The target is signal peptidase I from Pseudomonas aeruginosa.

Target sequence: RRFPPQRAVSPPPPPRGGDLVVFRFPPQRSIAYVKRIAGIPGDRVRIDGGRLYVNERPVTEPYLAQQALRQPDSLRMAQRTVPAGHYFMLGDNRDNSNDSRYWGYVPRADLVGRVFAVWYAEDTRRIGSVR

Starting nanobody, numbered sequentially along the chain: QVQLVESGGGLVQPGGSLRLSCAASGFNSDYARYAWFRQAPGKEREGVSWLNERYGYETYVDSVKDRFTISRHNANNTVYLQMNMLKPEDTAIYYCAAMEFRNPPQEDGRKYYWGQGTQVTVSS

This is the structural model for those sequences.
Amino acid sequence: RRFPPQRAVSPPPPPRGGDLVVFRFPPQRSIAYVKRIAGIPGDRVRIDGGRLYVNERPVTEPYLAQQALRQPDSLRMAQRTVPAGHYFMLGDNRDNSNDSRYWGYVPRADLVGRVFAVWYAEDTRRIGSVR
Amino acid sequence: QVQLVESGGGLVQPGGSLRLSCAASGFNSDYARYAWFRQAPGKEREGVSWLNERYGYETYVDSVKDRFTISRHNANNTVYLQMNMLKPEDTAIYYCAAMEFRNPPQEDGRKYYWGQGTQVTVSS
Repeated sequence: RRFPPQRAVSPPPPPRGGDLVVFRFPPQRSIAYVKRIAGIPGDRVRIDGGRLYVNERPVTEPYLAQQALRQPDSLRMAQRTVPAGHYFMLGDNRDNSNDSRYWGYVPRADLVGRVFAVWYAEDTRRIGSVR
Repeated sequence: QVQLVESGGGLVQPGGSLRLSCAASGFNSDYARYAWFRQAPGKEREGVSWLNERYGYETYVDSVKDRFTISRHNANNTVYLQMNMLKPEDTAIYYCAAMEFRNPPQEDGRKYYWGQGTQVTVSS
């Protein structure tokens, strides 16, 4: 797997809500997943009527526009607060995603990089297990 | 084949405690993810607590954090929800749920199994 050379002048920006990222799967860190960050440290995340709210603001999710969401935990999730140093991940294929709704939060150290650019952890000595 | 049978619901005064039990059978528990959901009168069913057996840790919605504890005992494959400091807003039918990923952990597909529910009523 190749890493784009886009990082010549500055460190990568911190992970943000809406980023599509590669990360180590917390139940088995040898496996990499790609999911979208729904919540960053300290965010209050909930789902109501199939819509994601972060800190009580609705999030525009255009990648869901064509999906007829049917699963209970895609339609509603009571508020959860993202712990310090952790991230809450949701898949874009919302009804069929094995994501933070089921296995919890991803520590910052397990974020490997963003999809449009391979994003190393803030410690650039680490390279993810994705090949 | 998969069965989830809840018990332990009842009437309790505010501030009281209840322990819900869910007897689970008919699937491989190593890949199952157990959860408790609840449905209050006039509201949609919502998740309350989730147990990840492989890591042995649990998560909760904010409204029950530090009051509820989810656990599982391997010997009898029973999932518990210990509910302390109960409030009237905790009144609901509580459902045990198990999610089995067909090809964990590489598979995004999932399948829910539900119990019949047990009523919890918190009132003075």

Every structure and binding effect we discuss is computed, and none has been measured.

## Position 50

We begin with W50Q, in the binder's CDR2, where the tryptophan rests against the target's R80. When you put W50Q into the binder, predicted affinity for the target falls sharply. The variant has no reliable bound pose to inspect, but glutamine may be too small and polar to replace a broad aromatic ring. The starting design remains our template, the best design so far.

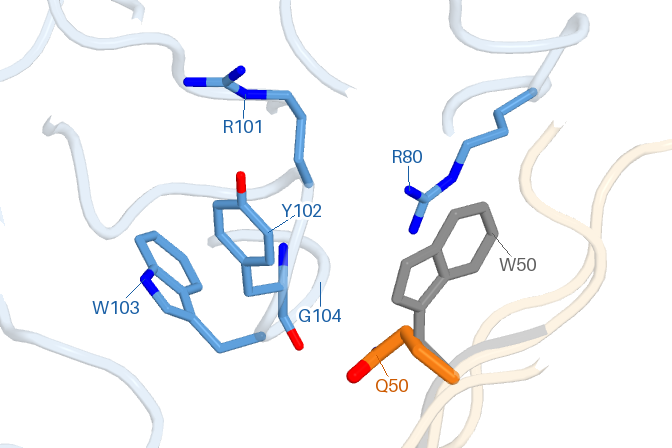
W50Q laid onto the template's pose near the target's R80 and Y102, with the old side chain gray, the new one orange and target residues blue. Throughout, dashed lines are the polar contacts of just the one model drawn; the text goes by what most predictions agree on, which may be fewer bonds.

## Position 57

Also in CDR2, Y57F removes the hydroxyl from a tyrosine that hydrogen-bonds to the backbone of the target's W103. The substitution enhances predicted affinity and joins the template. The phenylalanine lies against the target's P27 and W103, suggesting that nonpolar contact suits this spot. Other contacts shift too: the binder's Y55 reaches the target's F25, while its W50 leaves the target's R80.

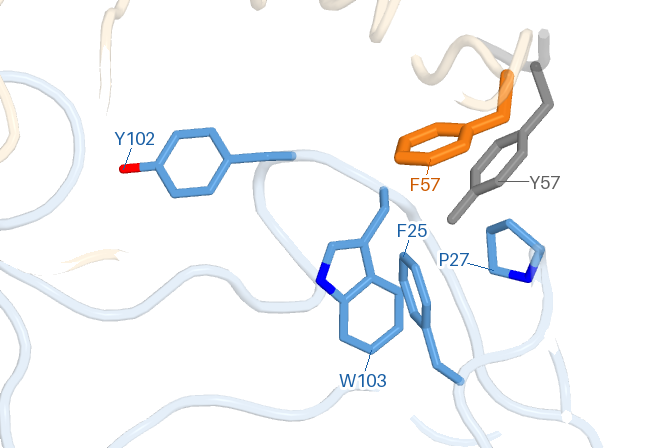
Y57F beside the target's P27 and W103, with the old binder laid onto the new pose.

## Positions 33, 55, 59 and 101

R33Y/Y55F/T59I/F101S spans all three CDRs. The binder's R33 hydrogen-bonds to N98 and touches Y102, its Y55 covers F25 and P27, its T59 hydrogen-bonds to R80, and its F101 grazes N98. Due to these mutations, the modelled interaction is severely undermined. No dependable pose emerges, and we cannot single out a culprit. We keep the template.

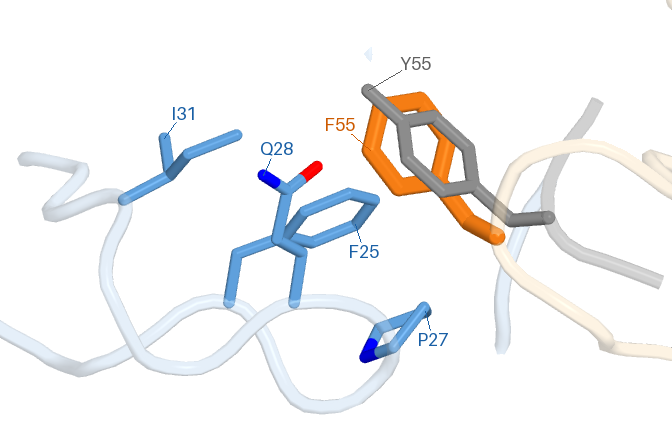
Y55F laid onto the template's pose, near the target's F25 and P27.

## Positions 33 and 34

Now take R33I/Y34F, in CDR1. The arginine contacts the target's N98 and Y102, while the tyrosine has no lasting contact with the target. When you put this pair into the binder, computed affinity rises, so both go forward.

The binder's I33 gives up the hydrogen bond but stays against the target's Y102, and F34 still makes no steady contact. Elsewhere, the binder's E107 gains a salt bridge to the target's K35. A compact hydrophobic group may suit the Y102 ring, though neither mutation is tested alone.

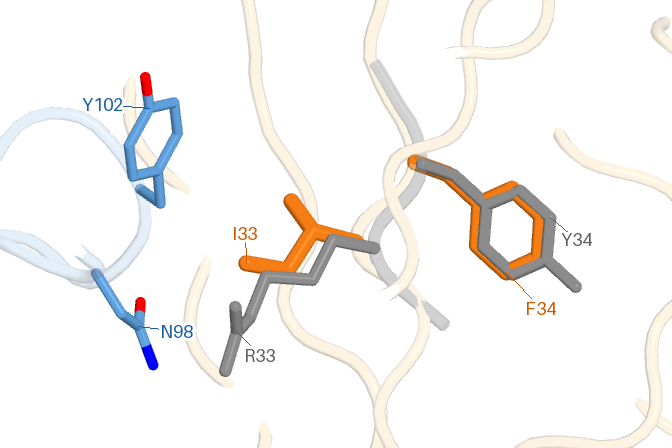
R33I/Y34F, with the target's N98 and Y102.

## Position 110

R110P replaces a well-connected CDR3 arginine. It touches the target's Q71 and D95 and hydrogen-bonds to Y102 and the backbone of D95 and S97, though it sits near the like-charged R101. The substitution greatly reduces predicted affinity, and we drop it. The model finds no convincing pose. Proline cannot donate those hydrogen bonds, and it may also distort the loop.

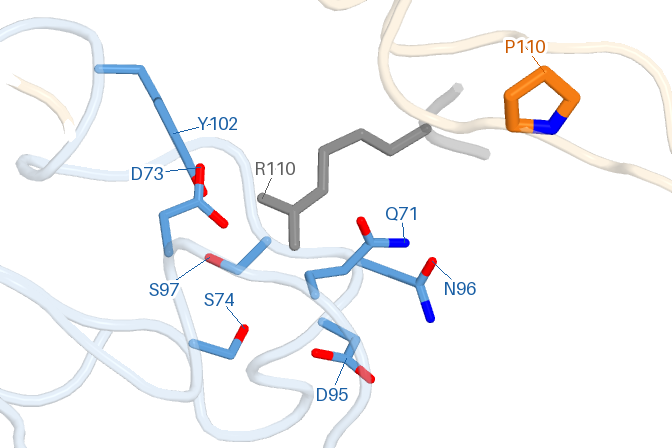
R110P laid onto the template's pose, among the target's Q71, D95, S97 and Y102.

## Position 109

Next door, G109P changes a glycine with no stable target contact. Due to G109P, the predicted interaction is badly undermined, and the template stands. The proline only brushes the target's N96, and the binder's Y112 loses its hydrogen bond to the target's D73. Perhaps this version of CDR3 cannot accommodate a stiffer backbone here.

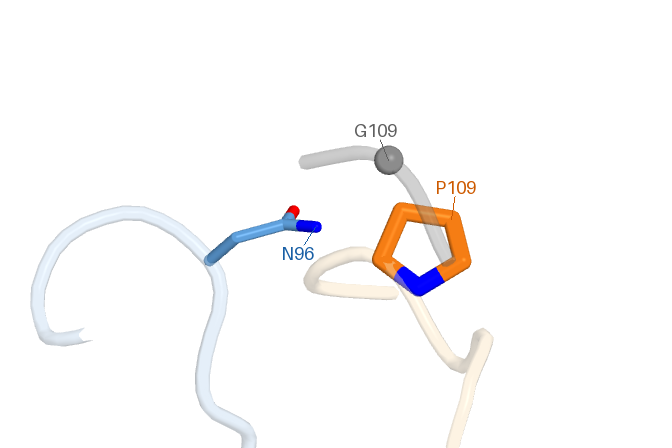
G109P next to the target's N96.

## Position 99

M99K puts a charge near the base of CDR3, where methionine leans on the target's Y102. When you put M99K into the binder, expected affinity rises, and the lysine enters the template.

It hydrogen-bonds to Y102, and the loop's contacts rearrange. The binder's D108 forms a backbone hydrogen bond with the target's N96, while its R110 trades D95 for Q71 and escapes the like charge of R101. A long side chain with a polar tip seems to suit this site.

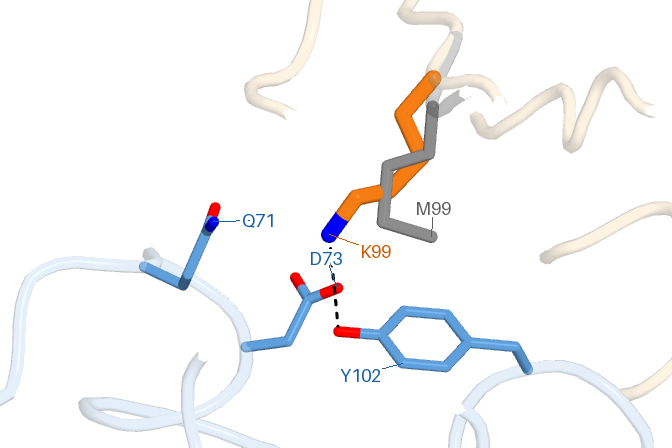
M99K with the target's Q71, D73 and Y102.

## Position 105

Further along CDR3, P105R replaces a proline lying against the target's F25 and Y33. The substitution is roughly neutral with respect to predicted affinity, so we retain proline. The arginine rests on the target's I31 instead, and the binder's P104 and E107 gain hydrogen bonds to the target's Y33 and S97. Gains and losses may simply cancel.

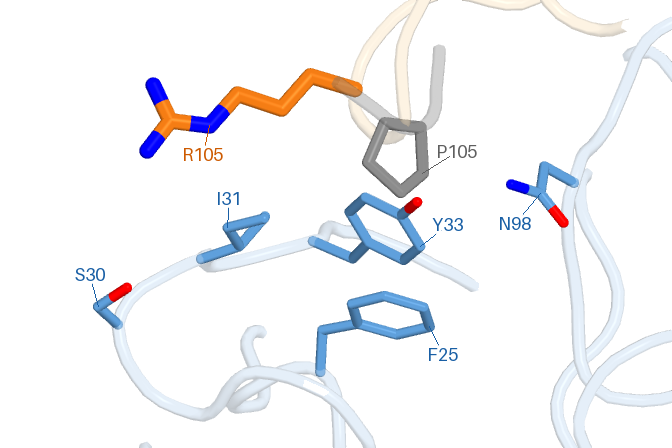
P105R near the target's F25, I31 and Y33.

## Position 99 again

K99I swaps the lysine that hydrogen-bonds to the target's Y102 for a branched hydrocarbon. Due to K99I, the computed interaction is undermined, and lysine stays. Isoleucine touches Y102 without a hydrogen bond, the backbone link from the binder's D108 to N96 disappears, and its R110 is again near the target's R101. Both methionine and isoleucine trail lysine, which supports a role for the charged, hydrogen-bonding tip.

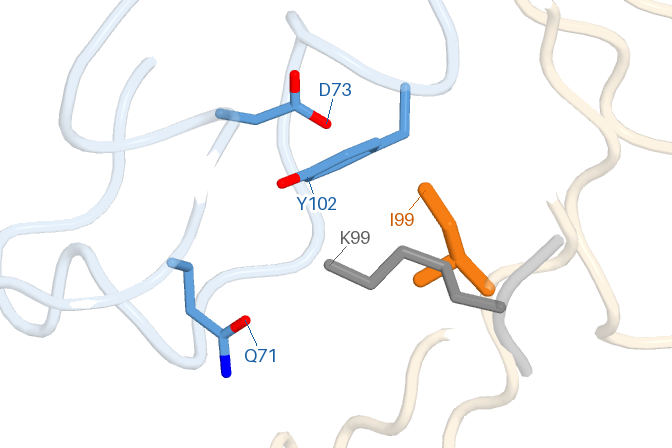
K99I with the target's Q71, D73 and Y102.

## Positions 55 and 104

In Y55L/P104G, the CDR2 tyrosine covers the target's F25 and P27, and the CDR3 proline just skims I31. When you put both mutations into the binder, predicted affinity falls steeply, and neither is kept. We get no trustworthy pose. Losing aromatic contact, loosening CDR3, or both could be responsible.

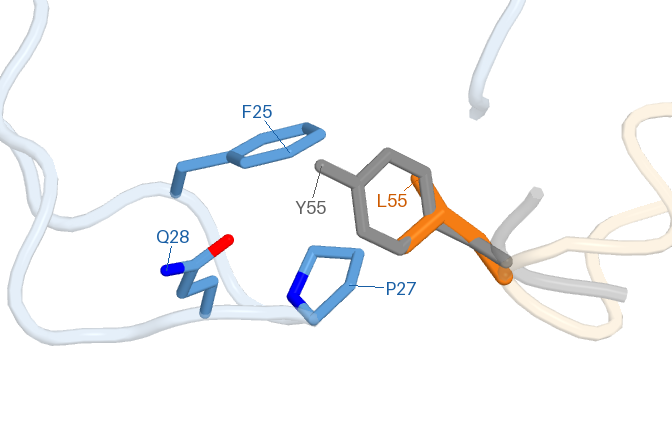
Y55L laid onto the template's pose, beside the target's F25 and P27.

## Positions 52, 104, 106 and 107

Consider N52T/P104G/Q106D/E107D. The binder's N52 lightly touches Y102 and W103, its P104 skims I31, and its Q106 grazes Y33, N96 and N98. Its E107 forms a salt bridge with K35 and hydrogen-bonds to the backbone of N98.

These substitutions strongly reduce modelled affinity, so the template is unchanged. Again the pose is uncertain. Aspartate may be too short to reach the target's K35, but this variant also shares P104G with the previous one, and we cannot separate the causes.

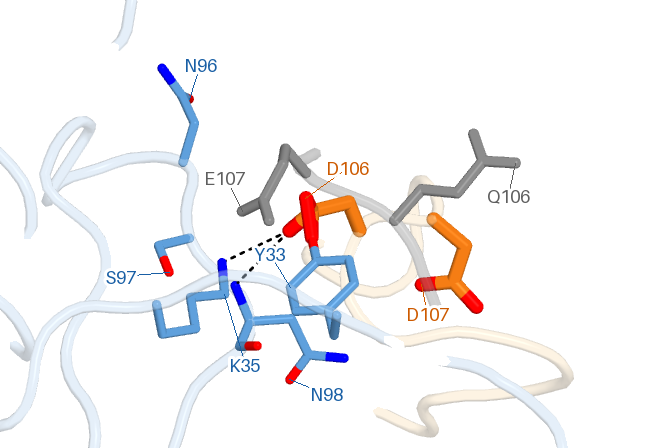
Q106D/E107D with the target's Y33, K35, N96 and N98.

## Position 57 again

F57R introduces a charge where the binder's phenylalanine sits against the target's P27. Under F57R, the predicted interaction is essentially undisturbed, and we stay with phenylalanine. Arginine keeps the P27 contact and hydrogen-bonds to the backbone of the target's W103, as tyrosine did. So an aromatic ring appears optional. What the two better-scoring residues share, and tyrosine lacked, is contact with P27.

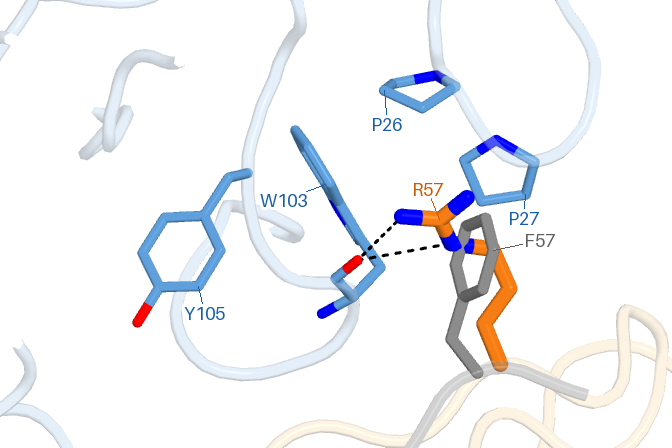
F57R near the target's P27 and W103.

## Position 112

Y112W enlarges a CDR3 tyrosine that lies against the target's P72 and D73 and hydrogen-bonds to D73. When you put Y112W into the binder, computed affinity falls, so tyrosine remains.

Tryptophan preserves those contacts and adds the target's Y102, and the binder's K99 even gains a salt bridge to D73. However, the binder's D108 and R110 lose their backbone hydrogen bonds to N96 and Q71. The larger ring may be nudging the loop out of place.

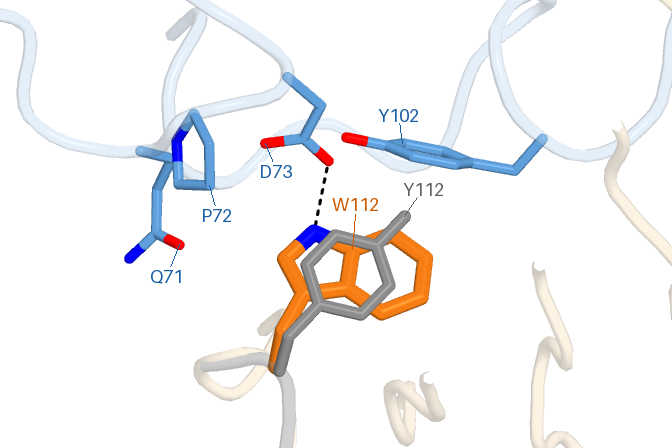
Y112W with the target's P72, D73 and Y102.

## Position 104

P104V changes the CDR3 proline that barely reaches the target's I31. The substitution reduces predicted affinity and is set aside. Valine makes a backbone hydrogen bond to the target's Y33, but the binder's F101 loses contact with Y102 and its R110 loses the bond to Q71. Valine may give up proline's restraint without adding useful packing.

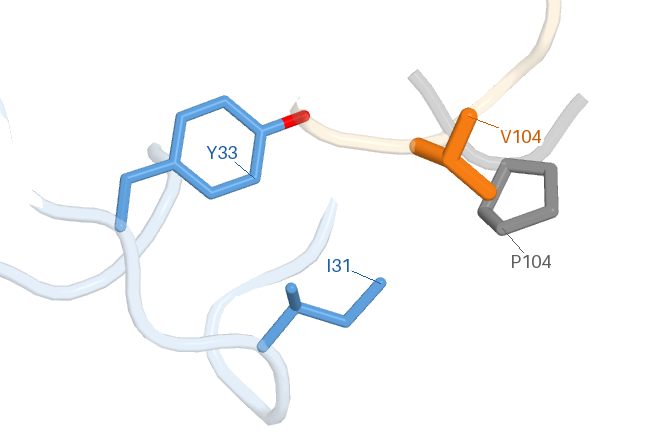
P104V beside the target's I31 and Y33.

## Positions 55, 104, 109 and 111

Now we have Y55G/P104F/G109P/K111E. The binder's Y55 covers F25 and P27, its P104 skims I31, its G109 now makes a backbone hydrogen bond to Q71, and its K111 grazes Q71. Due to these mutations, the predicted interaction is reinforced, and all four are adopted.

G55 has no steady target contact, but F104 settles against the target's F25 and I31, while the binder's Y31 and N52 take up F25 and P27. Other residues thus seem to inherit the tyrosine's job. The binder's P109 packs against N96, and its E111 still only grazes Q71. Its W50 returns to the target's R80 as its T59 lets go.

Notice that G109P alone was very costly in an earlier template. Its effect may depend on its neighbours, and no single mutation here can take the credit.

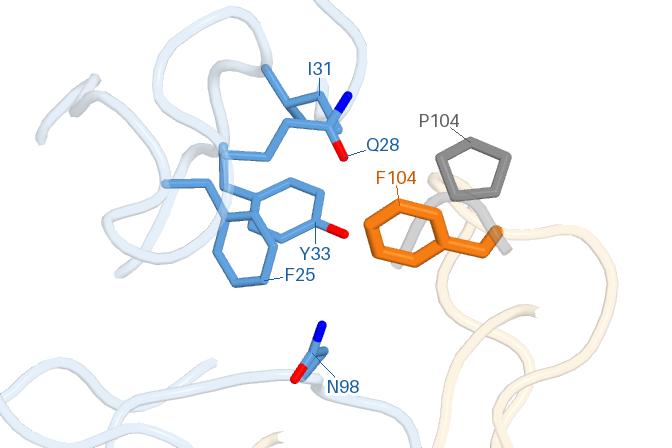
P104F with the target's F25, I31 and Y33.

## What this target wants

The best design carries R33I/Y34F/Y55G/Y57F/M99K/P104F/G109P/K111E. It has a confidently modelled interface and is predicted to bind far better than the starting nanobody.

Final sequence: QVQLVESGGGLVQPGGSLRLSCAASGFNSDYAIFAWFRQAPGKEREGVSWLNERGGFETYVDSVKDRFTISRHNANNTVYLQMNMLKPEDTAIYYCAAKEFRNFPQEDPREYYWGQGTQVTVSS

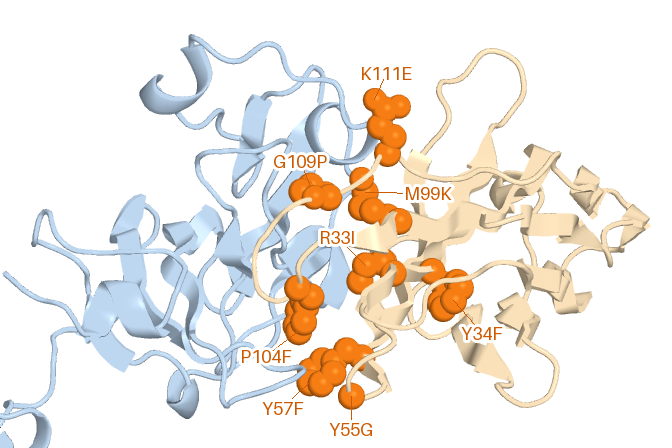
The whole final complex, with the target pale blue, the binder pale orange and side chains that differ from the start as orange spheres.

The predictions favor covering the target's F25, P26, P27 and I31 with largely nonpolar surface, supplied here by the binder's Y31, F57 and F104, with arginine also tolerated at 57. Around the target's Y102, they favor the binder's large aromatic W50, which also meets R80, alongside I33 and F101. At 99 they prefer lysine, which ends up lying against Y102 and hydrogen-bonding to Q71.

Polar anchors complete the modelled interface. The binder's E107 pairs with the target's K35, and its Y112 hydrogen-bonds to D73. In the framework, E46 pairs with the target's R76 and D62 hydrogen-bonds to Q79 and T81, though neither position was varied.

The predictions argue against glutamine at binder position 50, isoleucine at 99, valine at 104, proline at 110 and tryptophan at 112. Glycine at 104 is suspect, although it was only tried in combination. Above all, they favor judging CDR3 as a whole, since a new contact at one position can cost hydrogen bonds further along the loop.